# A minibinder for dephospho-CoA kinase, side chain by side chain

Our target is dephospho-CoA kinase from Blochmanniella pennsylvanica: MSYIVALTGGICSGKSVVAKKFSNLSKKVSVIDADVISKNITQPGSIALRMITKHFGPHILFSNGSLNRSMLKKIIFFNPKDKEWLEQLLHPLIRKETQKTINILSNRSSYILWVVPLLIENNLQKYADHILMIDVHVDIQLNRIISRDKIHKQYAENILLSQVSRQHRLNYADNVIENNKSIDGMTQHIHNLHRDYLKAEKTTTKKTIFSK

Our starting design is a minibinder of 76 residues: HPEFDELVKLLQKMQRYIRENRDTLSPEELQDLERKYEIGIDALMGLYEKLIEKGEITPEEIEEYKKQIQELMKPN

Co-folded model of the target and the binder:
Amino acid sequence: MSYIVALTGGICSGKSVVAKKFSNLSKKVSVIDADVISKNITQPGSIALRMITKHFGPHILFSNGSLNRSMLKKIIFFNPKDKEWLEQLLHPLIRKETQKTINILSNRSSYILWVVPLLIENNLQKYADHILMIDVHVDIQLNRIISRDKIHKQYAENILLSQVSRQHRLNYADNVIENNKSIDGMTQHIHNLHRDYLKAEKTTTKKTIFSK
Amino acid sequence: HPEFDELVKLLQKMQRYIRENRDTLSPEELQDLERKYEIGIDALMGLYEKLIEKGEITPEEIEEYKKQIQELMKPN
């Protein structure tokens, strides 16, 4: 079974850049993106999308048959029964698909980098062997949000307020990469962590919640 | 809560701008504004949940904020 490193961090912390740099170092690391798994489970033609469409009606689909996730989120936001129904449908499917992907990649990987933007918010930290946090000073993070999305400063500030605090995230970190400056500043740290993760062994019998 | 109220005001202003300029905005400009509006709605929903979780709003505020979010969710 491969060692699982959860990669997380706040909005615009650089999770995709860091994950790409790890995967470029070696074929011995494989990346699992939690958002991709979630989207694949509800893609057109899936059993899950058919059940969601039957429950909520066809108006939750775009004209091309894909799920309008923004509309679905709004519908369930104030309806606890529908939210619970959707979670009971999706939670086992996400768990099964994630474990299936881990099993496939474990055959050819020394470790797996599991990219989970909302790791702490969703209480998923217990399913990783190691937590790698990307940390960014709030001011730099704010400027990146403004630059990326081209939105007002106050709007970006409110987005940050909706996430768990930087300090709260840091309390869970086993390793921290600072992404405050240039990519060159991260490269050596990533290389050192990669070497450490290649040598890491599961401490044993961590429960495999993603199984069956 | 000033953070919630300020975000509501910002989203209301953006909604009005999109509505008033829909016919004069380019398709690219309109798509970009609508994307930013949806990001803002998601942020407002997240802030609402966080305030409830921490017990920082009264039952009266819960109901008022719910109505404000629902109004902002209506199509432009």

Let's look at the site, which has two parts. One runs from the target's Ser70 through Lys73 and Lys74 to the aromatic pair Phe77 and Phe78, and it faces binder helices 2 and 3. The other stretches from the target's Asp149 to Val164, mixes polar and hydrophobic side chains, and faces helices 1 and 2.

All the structures and binding effects here are model predictions, so experiments might tell a different story. We compare each mutant with the current lead, the best design so far, beginning with the starting sequence.

## Along helix 2

We begin with two replacements together, Glu49Leu and Lys50Arg. The binder's Glu49 rests against the target's Phe77, while Lys50 hydrogen bonds to the target backbone at Leu161 and Gln163.

This pair versus the current lead: the predicted advantage goes to the lead. The mutant cannot be placed reliably on the target, so we have no new contacts to read and cannot say which replacement is responsible. We keep neither.

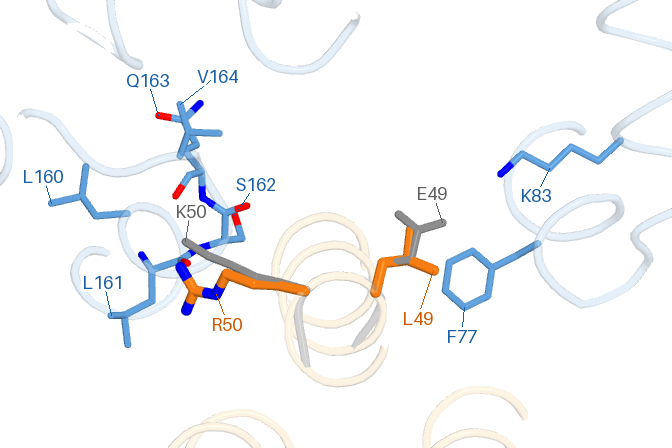
Glu49Leu and Lys50Arg are laid onto the earlier pose, with old side chains gray, new ones orange, and target residues, including Phe77, Leu161 and Gln163, blue. In every panel, a dashed line is a polar contact in that particular model; the text follows the consensus of the predictions, so the two can differ.

Next is Ile41Trp, at a binder position that only grazes the target's Lys74. This mutant is predicted to be a weaker binder than the current lead, and its placement is uncertain. Perhaps the bulky indole is hard to accommodate at the rim, but we have no contacts to confirm that. Ile41 stays.

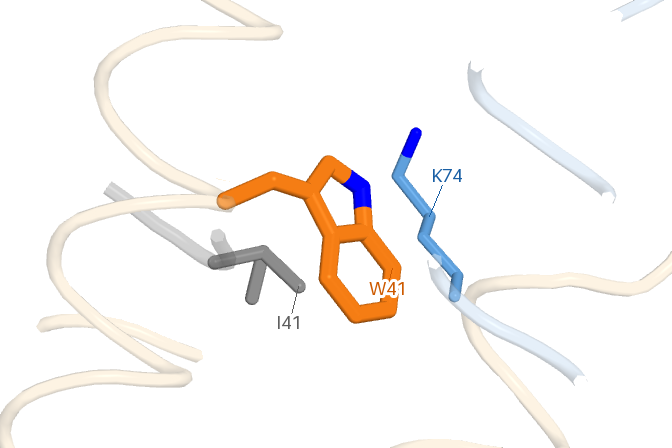
Ile41Trp is shown beside the target's Lys74.

Now take Ile39Leu. The binder's Ile39 sits against the target's Asp149 and Ile159. Computationally, the mutant binds less favorably than the current lead, with no dependable binding geometry. Leucine has the same size as isoleucine but branches one carbon farther out, so shape may matter here beyond hydrophobicity. We keep isoleucine.

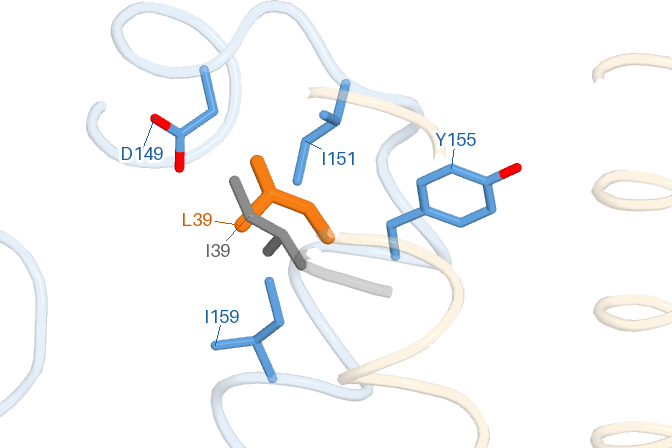
Ile39Leu appears among the target's Asp149, Ile151, Tyr155 and Ile159.

## The start of helix 1

Glu3Arg reverses the charge of a binder residue that leans on the target's Leu161. Against the current lead, the prediction comes back far better.

Arg3 still touches Leu161 and also reaches the target's Asn158. Elsewhere, the binder's Leu10, Ala43 and Leu47 pick up the target's His152, Tyr155 and Asn158, respectively. Arginine's longer chain may help seat both helices, and its positive charge plausibly suits the target's nearby Glu157 better than another acid does. This mutant becomes the current lead.

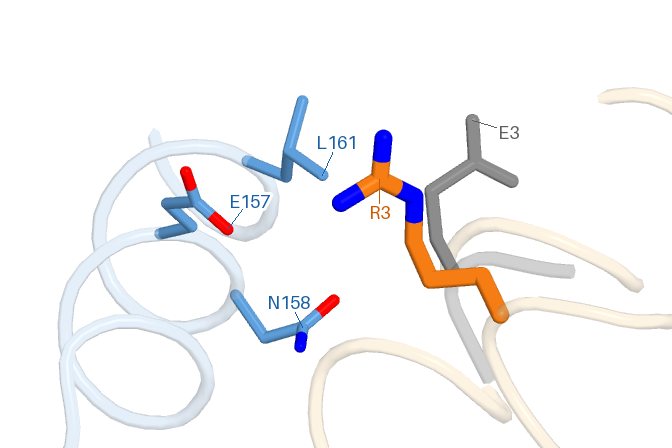
Glu3Arg is shown with the target's Glu157, Asn158 and Leu161.

## Helix 3 and the aromatic pair

On helix 3, Gln70Phe changes a residue that lies against the target's Phe78. Mutant versus current lead: predicted binding favors the lead, which we keep.

The new ring still meets Phe78, and the binder's Ile69 gains the target's Phe77. But binder Tyr48 loses target Phe78, Leu47 loses target Asn158, and Glu6 gives up its hydrogen bond to target Gln154. Making room for a rigid ring may unsettle the wider interface.

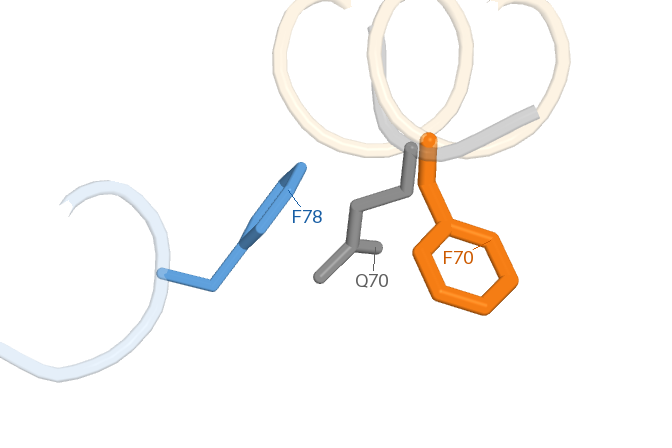
Gln70Phe is shown next to the target's Phe78.

One turn away we have Lys66Trp, where the binder's lysine also touches the target's Phe78. This mutant is predicted to be a far weaker binder than the current lead, and no trustworthy pose emerges. A slender, flexible lysine may fit beside that ring where tryptophan cannot, though the lost charge could also matter. Lys66 stays.

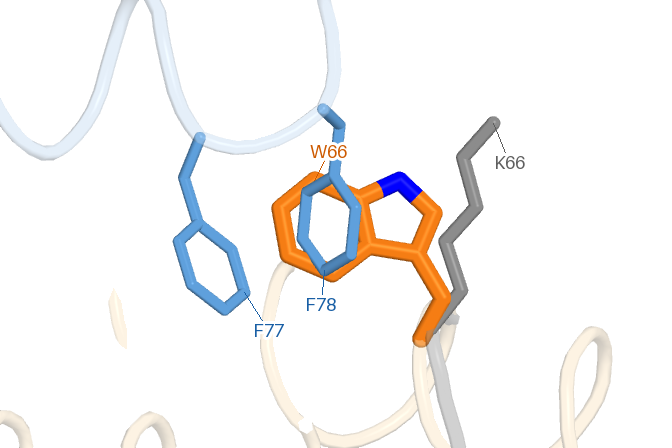
Lys66Trp is laid onto the earlier pose near the target's Phe77 and Phe78.

## Helix 2 and the target's lysines

Leu33Lys and Asp42Phe come together. The binder's Leu33 has no lasting contact with the target, while Asp42 forms a salt bridge with the target's Lys73. Computationally, this mutant binds more favorably than the current lead.

Lys33 makes no lasting contact either, but Phe42 lies across the target's Ser70, Lys73 and Lys74. Remember that a lysine has a long hydrocarbon stem, which a ring can cover. That may outweigh losing the salt bridge, along with the links from binder Glu6, Met45 and Leu47 to target Gln154, Lys73 and Asn158, respectively. We cannot credit either replacement alone, and both go into the new lead.

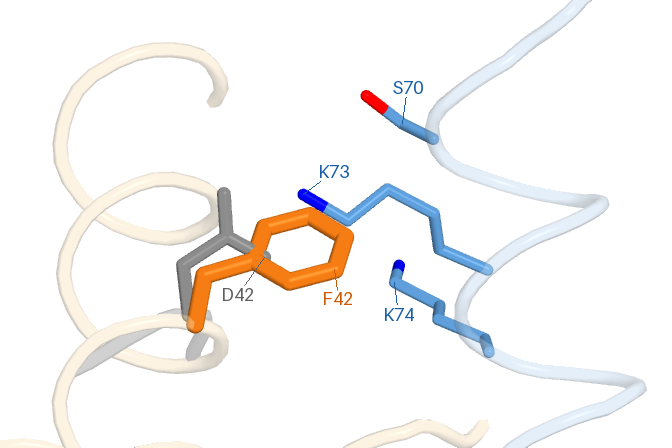
Asp42Phe is shown with the target's Ser70, Lys73 and Lys74.

## The contact faces of helices 1 and 2

Leu7Val and Leu10Val shorten two side chains on helix 1. Leu7 touches the target's Tyr155 and Asn158, and Leu10 touches its His152, Gln154 and Tyr155. With the current lead as reference, predicted binding is worse.

Both valines keep Tyr155, but Val7 trades Asn158 for Gln154, and Val10 loses Gln154. Binder Arg3 gains a salt bridge to target Glu157, and Leu47 regains target Asn158, without making up the difference. Valine's shorter reach or lower helix preference could be the cost. Both leucines stay.

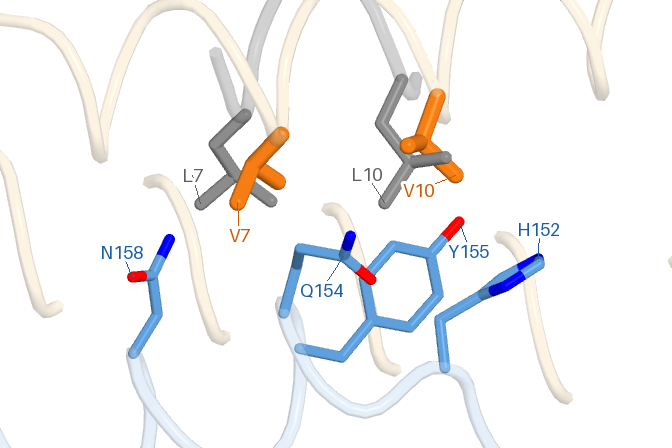
Leu7Val and Leu10Val appear with the target's His152, Gln154, Tyr155 and Asn158.

On helix 2, we pair Phe42Leu with Lys50Gly. Phe42 covers the target's Ser70, Lys73 and Lys74, and Lys50 now rests on its Ser162. Pair versus current lead: the computed advantage lies with the lead.

Leu42 reaches only Lys73, and Gly50 has no stable contact. Binder Arg3 slips off target Asn158, although Glu6 and Met45 regain contact with the target. Reduced packing is a likely cause, and glycine may also loosen the helix, but we cannot separate the replacements. We keep neither.

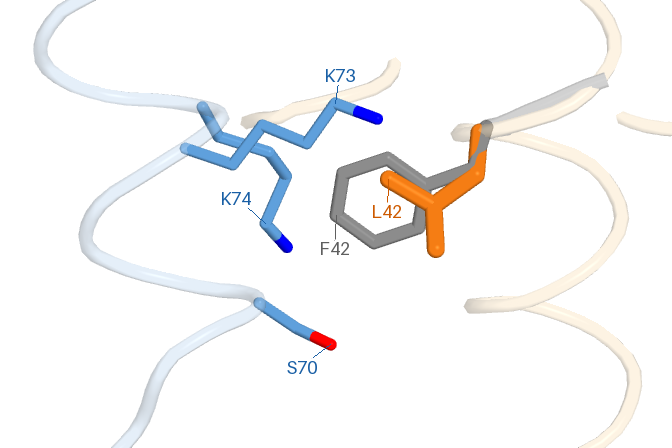
Phe42Leu is shown against the target's Ser70, Lys73 and Lys74.

Back on helix 1, Leu11Val trims a residue that touches the target's Tyr155. This mutant is predicted to bind about as well as the current lead. Val11 still reaches the tyrosine, which suggests a smaller hydrophobic group suffices, even though binder Arg3 loses its packing against target Asn158. The lead keeps Leu11.

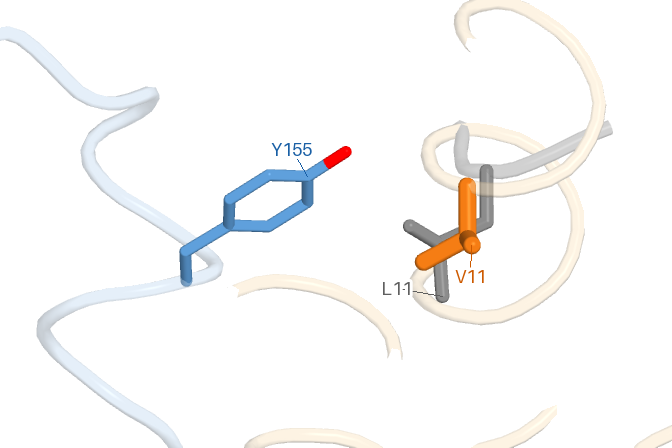
Leu11Val is shown beside the target's Tyr155.

Glu49Gln removes a charge from helix 2, where the glutamate lies against the target's Phe77. Computationally, the mutant binds comparably to the current lead. Gln49 keeps that contact, and binder Glu6 recovers its hydrogen bond to target Gln154. The ring probably meets the carbon stem that both side chains share. Glu49 stays.

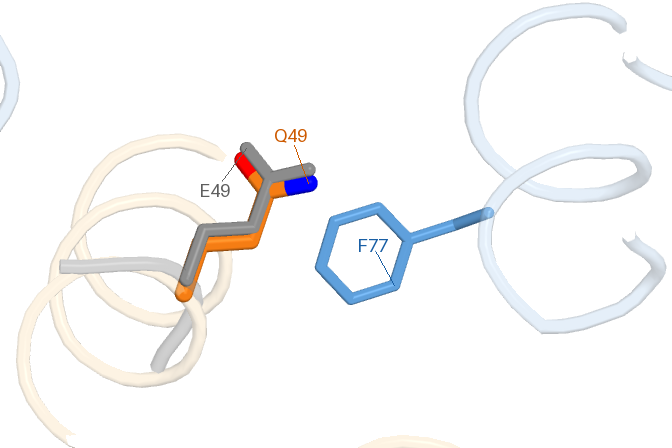
Glu49Gln appears with the target's Phe77.

What about Glu49Leu on its own, swapping that same glutamate on the target's Phe77 for a hydrocarbon? Against the current lead, the prediction reads about equivalent, so we leave it behind.

Leu49 touches Phe77, and binder Glu6 again bonds to target Gln154. This tolerance casts suspicion on Lys50Arg in our first mutant, although the surrounding sequence has since changed.

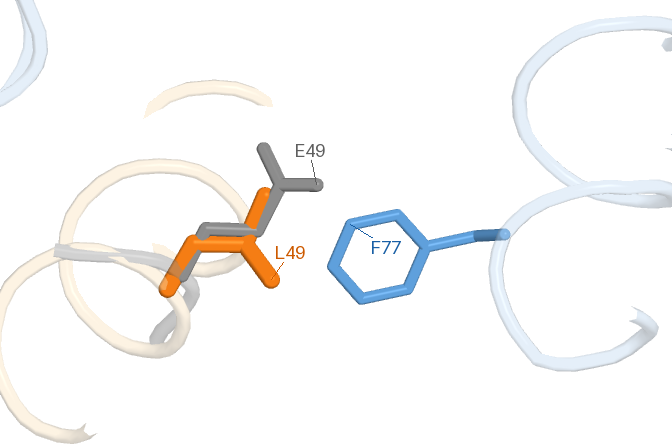
Glu49Leu is shown against the target's Phe77.

Leu7Thr puts a small polar residue on helix 1, where leucine meets the target's Tyr155 and Asn158. Threonine versus the current lead: the predicted advantage goes to the mutant.

Thr7 stays against Tyr155 and hydrogen bonds to the target's Gln154 and Asn158. Binder Arg3 adds a backbone hydrogen bond to Gln154, plus packing and a salt bridge with target Glu157. Threonine is shaped much like valine, so its hydroxyl, pairing with the target's amides, is the likely benefit, though we saw valine here only alongside Leu10Val. We carry Thr7 forward in the new lead.

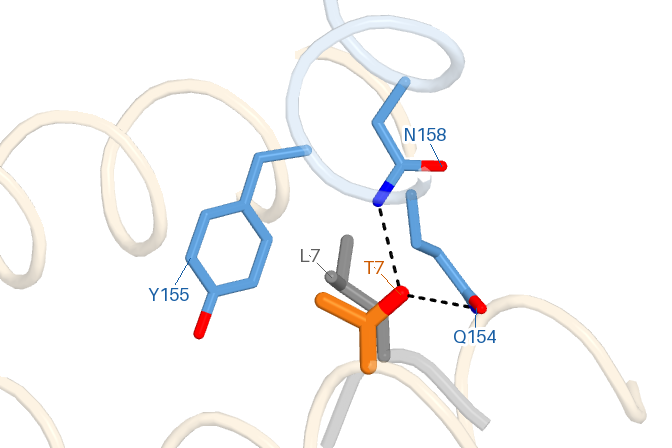
Leu7Thr is shown with the target's Gln154, Tyr155 and Asn158.

## Polar side chains on helices 2 and 3

Now consider Lys50His on helix 2, where the lysine currently lies against the target's Leu161 and Ser162. In predicted binding, this mutant is essentially no different from the current lead.

His50 touches Leu161 and hydrogen bonds to its backbone, while the binder's Leu47 loses contact with that same residue. The gains and losses may simply cancel, and Lys50 stays.

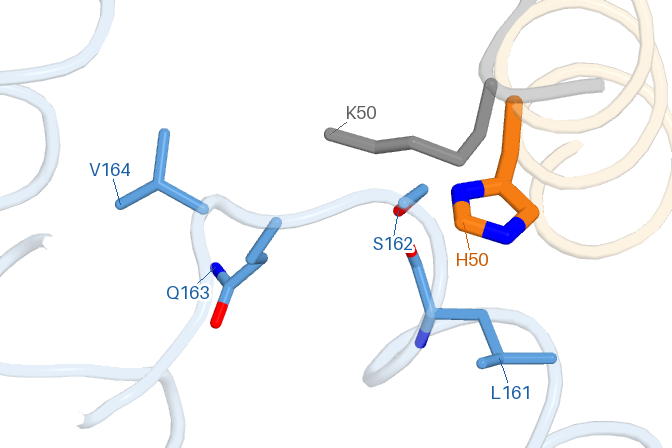
Lys50His appears with the target's Leu161, Ser162, Gln163 and Val164.

Gln70Ile returns us to the helix 3 glutamine that rests on the target's Phe78. Computationally, this mutant binds on a par with the current lead. Ile70 keeps the contact, and the others are unchanged. Isoleucine seems easier to accommodate than phenylalanine, yet neither suggests a reward for added hydrophobicity here. We keep Gln70.

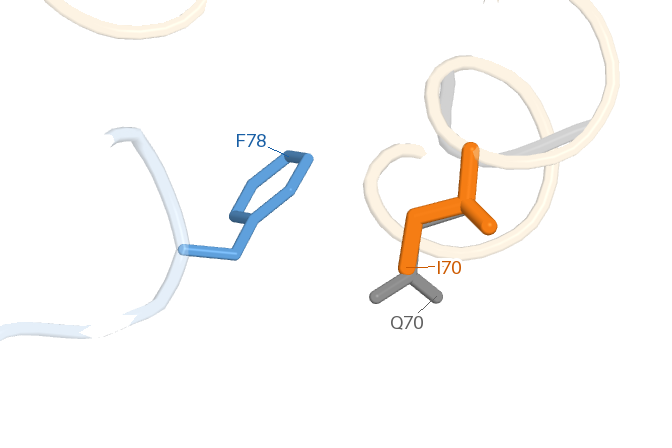
Gln70Ile is shown beside the target's Phe78.

Arg35Gln and Glu38Lys alter two charges on helix 2. Arg35 hydrogen bonds to the backbone of the target's Asp149, while Glu38 hydrogen bonds to its Ser70 and forms a salt bridge with its Lys74. Set against the current lead, the prediction is far worse.

The binder adopts a different pose, in which both new residues merely brush the target's His59. Lys38 would plausibly repel the target's lysines, and Gln35 may fall short of Asp149, but their effects cannot be separated. We keep the original pair.

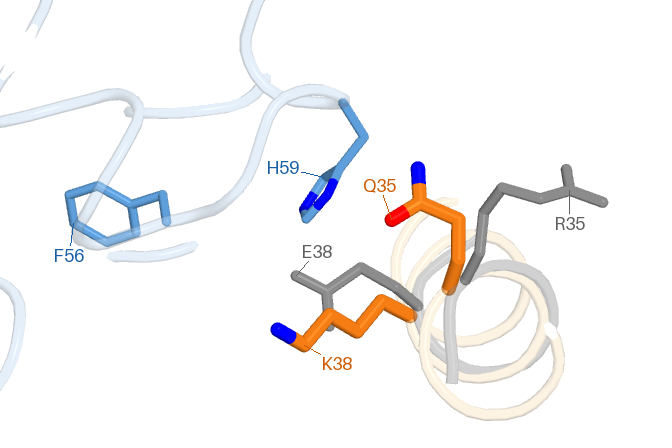
Arg35Gln and Glu38Lys appear near the target's Phe56 and His59, with the old binder laid onto the new pose.

Glu49Gln comes up again, now with Thr7 in place and the binder's glutamate still against the target's Phe77. Mutant versus current lead: a predicted tie. Gln49 holds the same contact, again suggesting that the charge matters little here. The lead is unchanged.

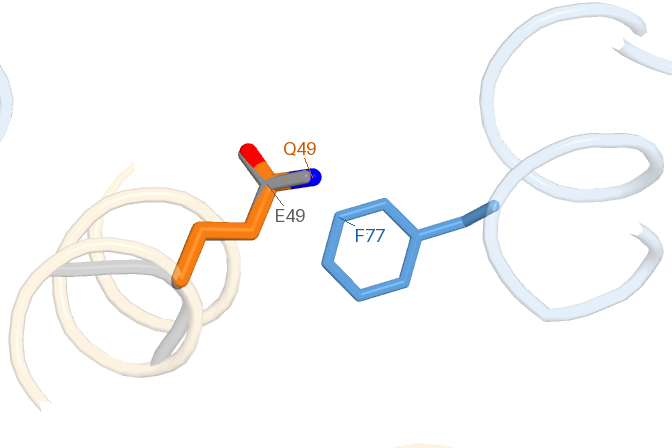
Glu49Gln is shown next to the target's Phe77.

## What this target wants

The best design of the series carries Glu3Arg, Leu7Thr, Leu33Lys and Asp42Phe: HPRFDETVKLLQKMQRYIRENRDTLSPEELQDKERKYEIGIFALMGLYEKLIEKGEITPEEIEEYKKQIQELMKPN

It is predicted to bind far better than the starting design, and its interface is modelled with confidence.

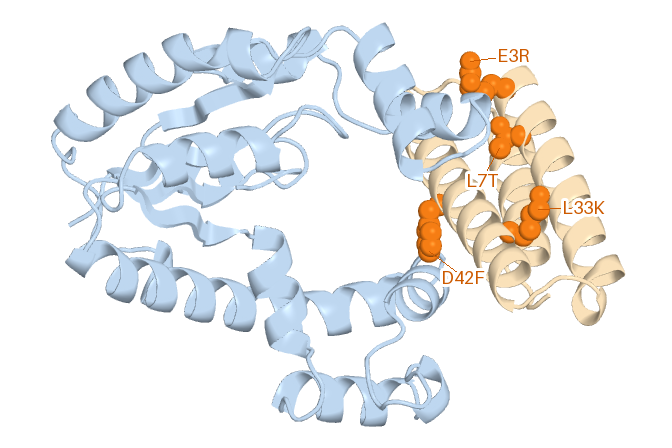
The whole final complex shows the target in pale blue and the binder in pale orange, with side chains that differ from the start as orange spheres.

So what do the predictions favor? On helix 1, they favor arginine at position 3, reaching the target's Glu157, Asn158 and Leu161, and threonine at 7, bonding to its Gln154 and Asn158. Hydrophobic residues at 10 and 11 cover the target's Tyr155, with valine tolerated at 11.

On helix 2, they favor isoleucine at 39, against the target's Asp149 and Ile151, and an aromatic ring at 42 across its lysine stems, a gain seen only together with Lys33. They also favor keeping the binder's Arg35 and Glu38, which tie this helix to both parts of the site. Position 49 accepts glutamate, glutamine or leucine, and position 50 accepts lysine or histidine. On helix 3, they favor nonaromatic side chains beside the target's Phe78: lysine at 66, and glutamine or isoleucine at 70.

The predictions argue against large rings at binder positions 41, 66 and 70, leucine at 39, and shrinking 7 and 10, or 42 and 50, together. The steepest predicted losses come from tryptophan at 66 and from changing the charges at 35 and 38 at once. Across this site, the modelled preference is for side chains whose shape and polar groups match their particular neighbors, and a hydrophobic neighbor alone is no reason to add bulk.